# Side-chain changes in a nanobody against a bacterial nucleotidyltransferase domain

The target was a bacterial polymerase beta nucleotidyltransferase domain-containing protein.

Target sequence: MPGKLLKEAKLKKQILKIIFRHIPKETCTIFLFGSLAQNKAYPSSDIDIGIVRDQALKNSLLVKIKQELEQVKTLRDIDVVDFSSIQDKDFLKIALKEVKIWHQTSRSRLDLNNLKKLIAG

Starting nanobody, numbered sequentially along its chain: QVQLVESGGGLVQVGGSLRLSCVVSGSVSNLNLIGWYRQAPGKRREMVADILTKSVIYYAGSVKGRFTISRDNAKKTSYLQMNNVKPEDTGVYYCRLNPPDLYWGQGTQVTVSS

A model of the two together, with the target as the first chain:
């Protein structure tokens, strides 16, 4: 499905550009989760984006990112979740079972791999 | 600063339907994980449904296919639609919000009668 791949790649680029306007890319890991990450998506399925950093995002910054993402022209709703602030290990096991990394940095001490290890402990 | 208020509980006949609401108020401008939990007398509080995004939802096996969780972020509200209720659905239903901290509502009683 060549047209679908190009559309998703362009959308990924737009979303990352918006996020990186507010968050230095060397300080965060960005990943896809939910139905799109599990290959269970419909054409109108949400785009569920997870963010992991050493520190949780300020709420005002997360709101700005969400507002700017509403301007992306797509039929899909875009949801952004700050996983650095979630404490519920049982939920995290379910949510992080299958993810697709969009951007990963080694500078964050609380990256996706470290988060998965904390859940397993 | 953050309060969760459940409503919509009451008496419902077996096989009937009931819709619970959880309104979040206070200095929270973003709702991440909202959950519904229930507690029958003498039992531990158990998860019923969790919703993280419109499409990332988890149900307890005992309610899957019968209950539907949803959210309206503009109203800071979560809904639990309970259909085809059974006697074992009787209990106090609590709304939970996490993060940044773990917040619970006061609970709303659901009683299923024959």

Every structure and effect on binding described here came from computation, not experiment.

## 1. R96→L

R96→L, applied to the nanobody's CDR3, yielded a looser predicted binder. It replaced a positive charge with a shorter, hydrophobic side chain. Neither version could be placed reliably on the target, so no contact explained the loss, and the starting design was kept.

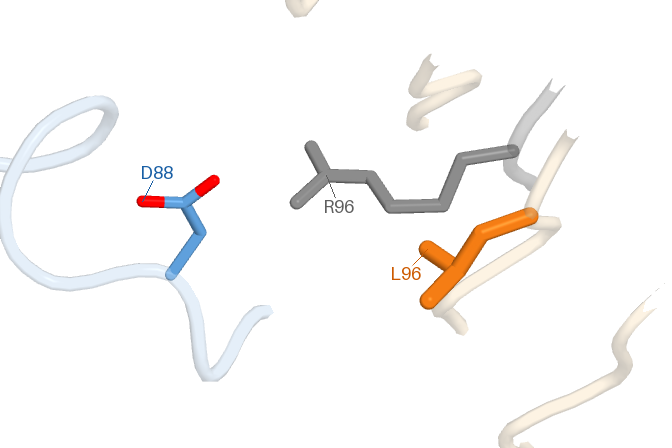
R96→L near target D88, with the old side chain in gray, the new one in orange and the target in blue. Dashes in these pictures mark polar contacts in a single prediction; the discussion ignores those that don't recur across predictions.

## 2. L33→G

Adding L33→G to CDR1 was expected to weaken binding. Glycine removed a hydrophobic side chain and freed the backbone. Either could have been costly, but the binding mode remained uncertain, and leucine stayed.

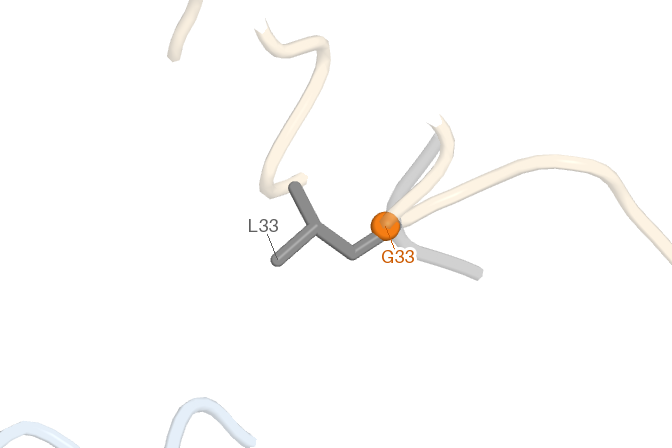
L33→G, with the old binder laid onto the new pose and no target residue close enough to draw.

## 3. L52→F

In CDR2, L52→F hindered predicted binding. The position stayed hydrophobic but gained a larger, rigid ring. Shape may have been the problem, though without a trustworthy pose I could not point to a clash.

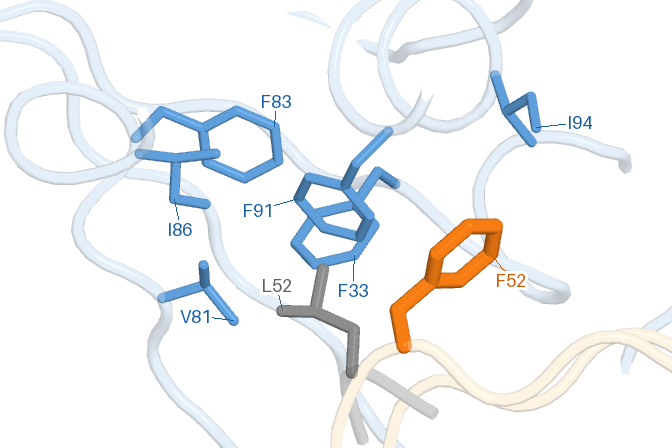
L52→F among target F33, V81, F83, I86, F91 and I94.

## 4. S29→T + L52→I + V56→L

S29→T + L52→I + V56→L, spanning CDR1 and CDR2, gave a looser modelled binder than the starting design. All three were conservative changes of size or branching. The mutant found no settled orientation, and the loss could not be assigned to any one of them.

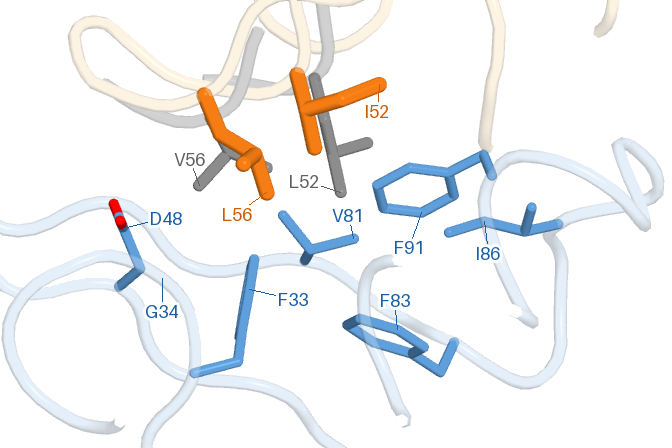
L52→I and V56→L, with target residues including F33, G34, D48 and F91.

## 5. S29→R + V56→I + Y58→L

Introducing S29→R + V56→I + Y58→L was predicted to make binding weaker. CDR1 gained a positive charge, while CDR2 gained a little bulk at one position and lost an aromatic ring at another. There were no dependable contacts to separate these effects.

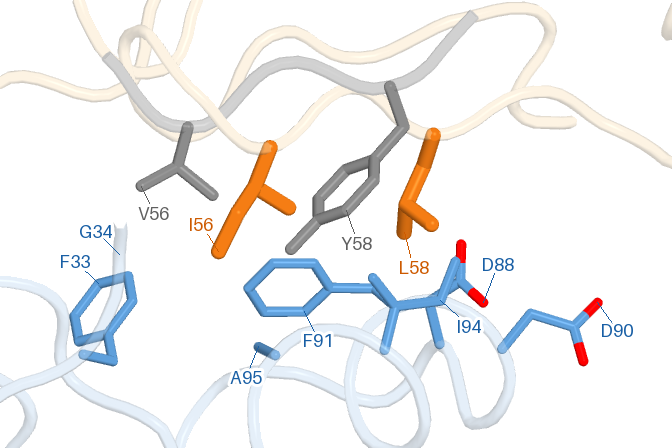
V56→I and Y58→L, with target residues including F33, F91, I94 and A95.

## 6. L52→I

On its own, L52→I hindered computed binding, again without a reliable pose. Isoleucine matches leucine in size but branches closer to the backbone. Together with the phenylalanine mutant, this suggested that the CDR2 position needed leucine's shape as well as its hydrophobicity.

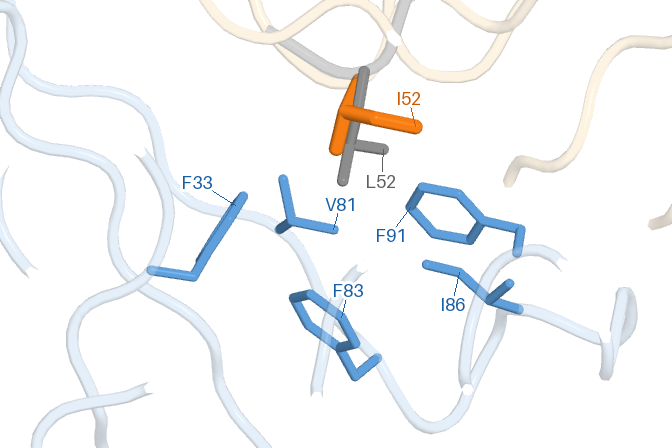
L52→I among target F33, V81, F83, I86 and F91.

## 7. S29→M + S55→I + Y58→L

S29→M + S55→I + Y58→L yielded a looser predicted binder. Two small polar residues and a tyrosine in CDR1 and CDR2 became nonpolar, yet the nanobody still had no convincing place on the target. The starting sequence remained the best design so far.

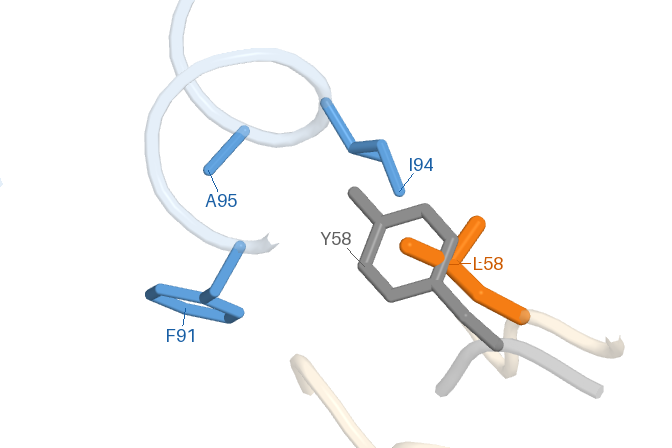
Y58→L beside target F91, I94 and A95.

## 8. N30→Y

Adding N30→Y to CDR1 was expected to tighten binding, and this mutant became the best design so far. A credible pose emerged, with the tyrosine lying against L62 and K66 on a target helix. Its broad ring probably covered the leucine and the aliphatic stem of the lysine better than a small amide could.

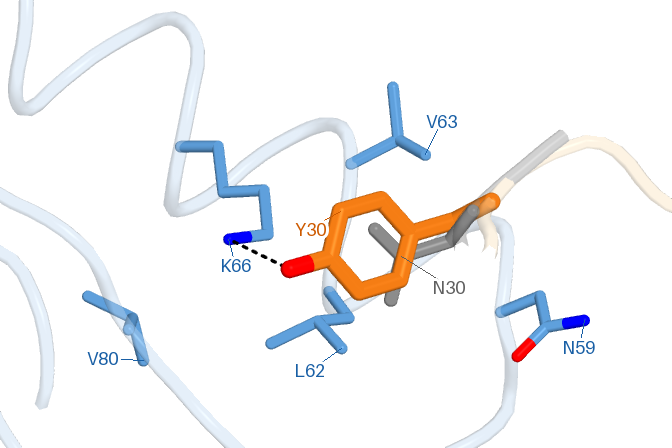
N30→Y with target N59, L62, V63, K66 and V80.

## 9. K54→G

For the Y30 design, K54→G severely hindered predicted binding and was dropped. The CDR2 lysine had rested against D77 in a target loop and formed a salt bridge with it. With glycine, the whole pose became uncertain. Losing the charge pair was the likeliest cause, although a floppier CDR2 may have contributed.

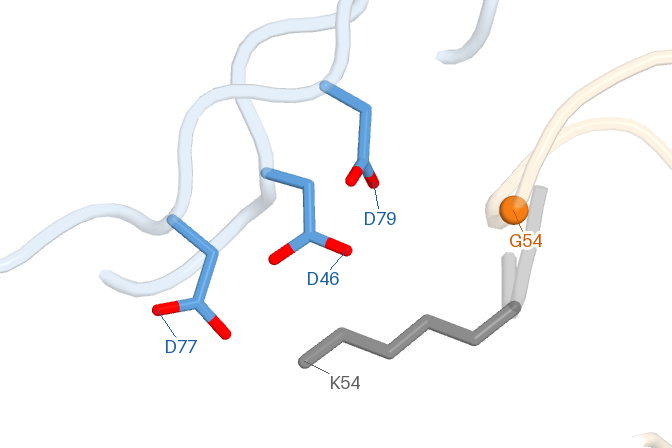
K54→G laid onto the earlier design's pose, with target D46, D77 and D79.

## 10. N98→D

N98→D, applied to CDR3, yielded a binder predicted to be about equivalent to the best design so far. Asparagine had contacted target I86 and Q87 and hydrogen-bonded to the Q87 backbone. Aspartate kept all of this and added a bond to the backbone of target D88. The cost of bringing a charge near that acidic residue may have offset the extra bond, and the change was not adopted here.

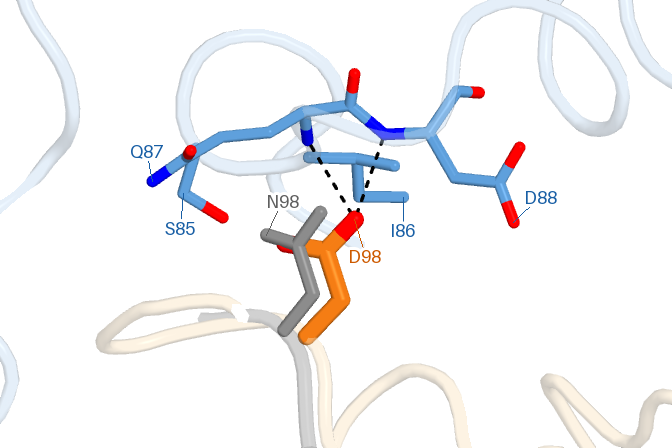
N98→D beside target S85, I86, Q87 and D88.

## 11. Y58→W

Putting Y58→W into CDR2 was predicted to weaken binding. The tyrosine had sat against F91 and I94, a hydrophobic patch on a target helix, whereas the tryptophan mutant could not be placed with confidence. I suspected that the larger ring system did not fit there. Tyrosine was retained.

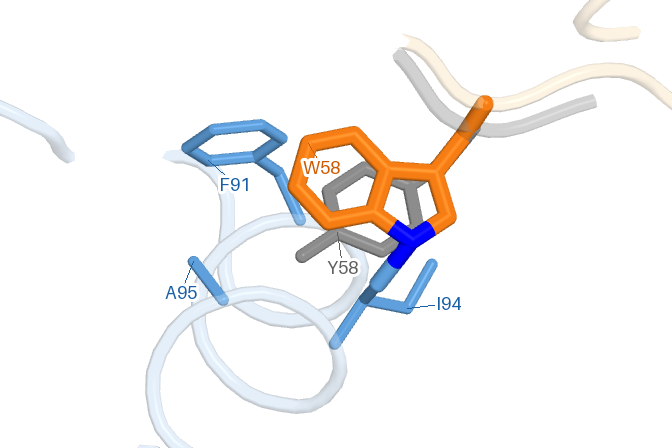
Y58→W beside target F91, I94 and A95.

## 12. S29→L + N32→P + N98→D

Together, S29→L + N32→P + N98→D helped modelled binding, and all three were carried forward with Y30. In CDR1, serine 29 had only grazed target N59 and V63, while leucine settled against N59, S60 and V63. Proline 32 gave up asparagine's faint contacts with target V81, D82 and S85. In CDR3, aspartate 98 again added its bond to the target D88 backbone.

Better coverage of the helix by leucine was a plausible source of the gain, since N98→D alone had been neutral. This mutant could not distinguish that from an effect of proline or of the combination.

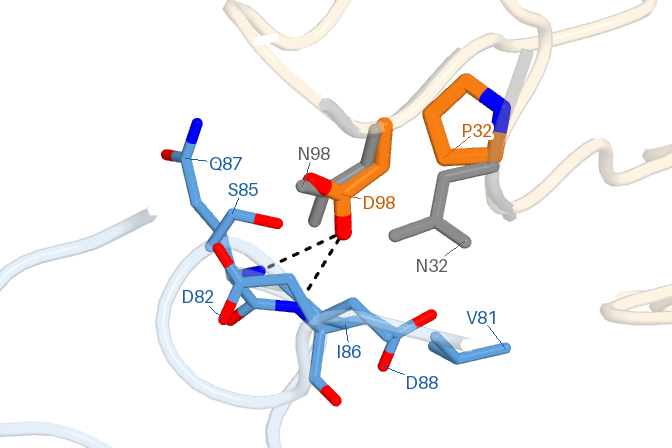
N98→D and N32→P with target V81, D82, S85, I86, Q87 and D88.

## 13. Y30→N

The reversion Y30→N gave a looser predicted binder than the best design so far. Asparagine hydrogen-bonded to target K66 but lost the ring's packing against L62 and K66. A polar contact apparently could not replace that buried surface, so tyrosine, now favored in two backgrounds, stayed in CDR1.

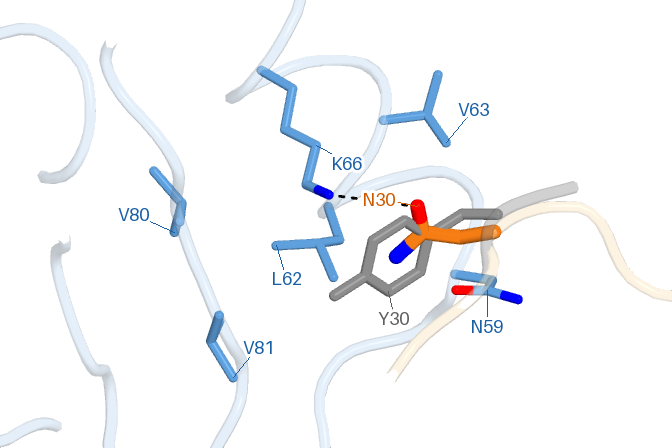
Y30→N with target N59, L62, V63, K66, V80 and V81.

## 14. S55→N

Adding S55→N to CDR2 was expected to make binding much weaker, and it was discarded. Serine had hydrogen-bonded to target D46 and D48, and with asparagine there was no longer a dependable pose. Asparagine can also donate hydrogen bonds, so the likely difficulty was geometry: a short hydroxyl suited this acidic pair better than a longer amide.

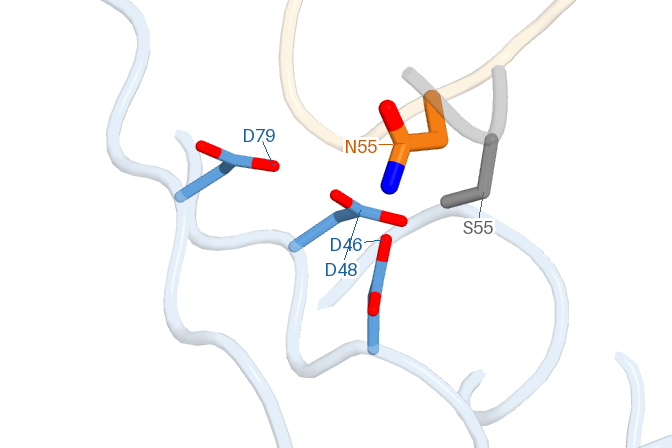
S55→N laid onto the earlier design's pose, with target D46, D48 and D79.

## 15. D101→G

In CDR3, D101→G helped predicted binding and joined the best design so far. Both residues merely brushed target Q87, so direct contacts did not explain the gain. Removing a negative charge may have suited the acidic target surface, or glycine may have relaxed the loop.

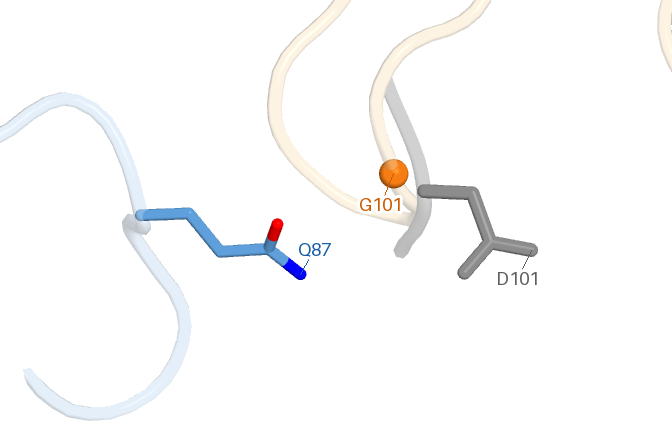
D101→G near target Q87.

## 16. P32→G

P32→G, applied to CDR1, yielded a tighter computed binder and was kept. Neither residue held a lasting contact with the target, but packing was gained elsewhere: binder L29 against target S60, a contact that had come and gone, and binder P99 against target I86. Replacing rigid proline with glycine may have let the surrounding residues seat better.

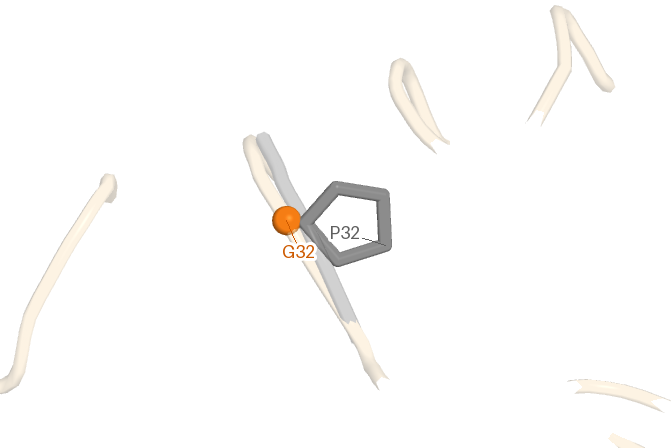
P32→G, with no target residue close enough to draw.

## 17. L29→V

Introducing L29→V into CDR1 was predicted to weaken binding, so leucine stayed. Leucine had reached target N59 and S60, whereas valine reached only N59. Binder Y30 also lost its packing against target N59 and V63, and binder P99 lost target I86. The shorter, beta-branched side chain seemed to disturb the fit well beyond its own position.

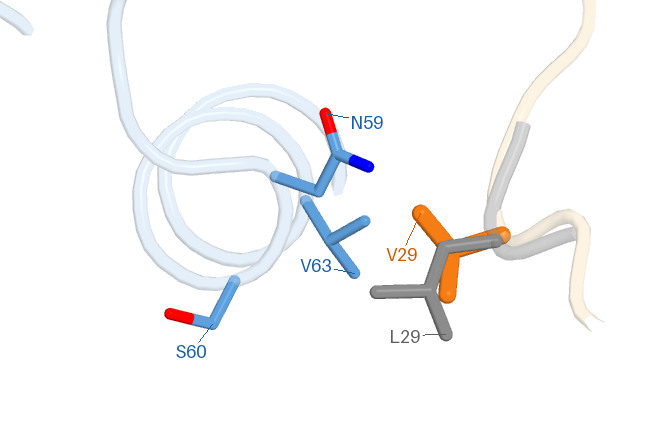
L29→V beside target N59, S60 and V63.

## The best design and what the target favored

The best design overall came from mutant 16 and carried S29→L + N30→Y + N32→G + N98→D + D101→G relative to the start. Its predicted binding was far better than the starting nanobody's, although the interface was modelled with only moderate confidence.

Final sequence: QVQLVESGGGLVQVGGSLRLSCVVSGSVLYLGLIGWYRQAPGKRREMVADILTKSVIYYAGSVKGRFTISRDNAKKTSYLQMNNVKPEDTGVYYCRLDPPGLYWGQGTQVTVSS

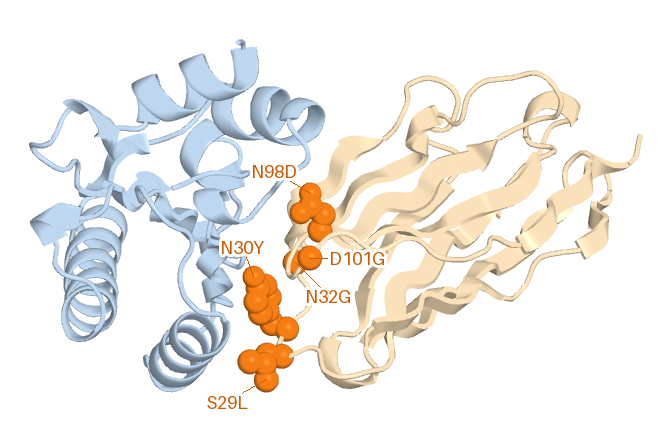
The final complex, with the target in pale blue, the binder in pale orange and side chains that differ from the start as orange spheres.

In CDR1, the predictions favored substantial packing side chains against the target helix from N59 to K66: leucine at binder position 29 and tyrosine at 30. CDR2 met two kinds of surface. Binder T53, K54 and S55 faced the acidic group of target D46, D48, D77 and D79, where a positive charge at 54 and a small hydroxyl at 55 appeared most important. Binder L52, V56 and Y58, with L33 from CDR1, covered the hydrophobic patch of target F33, V81, F91 and I94.

CDR3 held the target loop around I86 to D88 through binder D98 and P99. Target D88 also took a hydrogen bond from framework Y37 and a salt bridge from binder R96, which may explain in hindsight why leucine at 96 fared worse. Binder D50 lay close to that same negative charge, a possible liability that went untested.

Where the binder made little direct contact, at 32 and 101, the predictions favored glycine. They argued against removing the positive charges at 54 and 96, shrinking the side chains at 29, 30 and 33, enlarging those at 52, 55 and 58, or moving the branch point of leucine 52.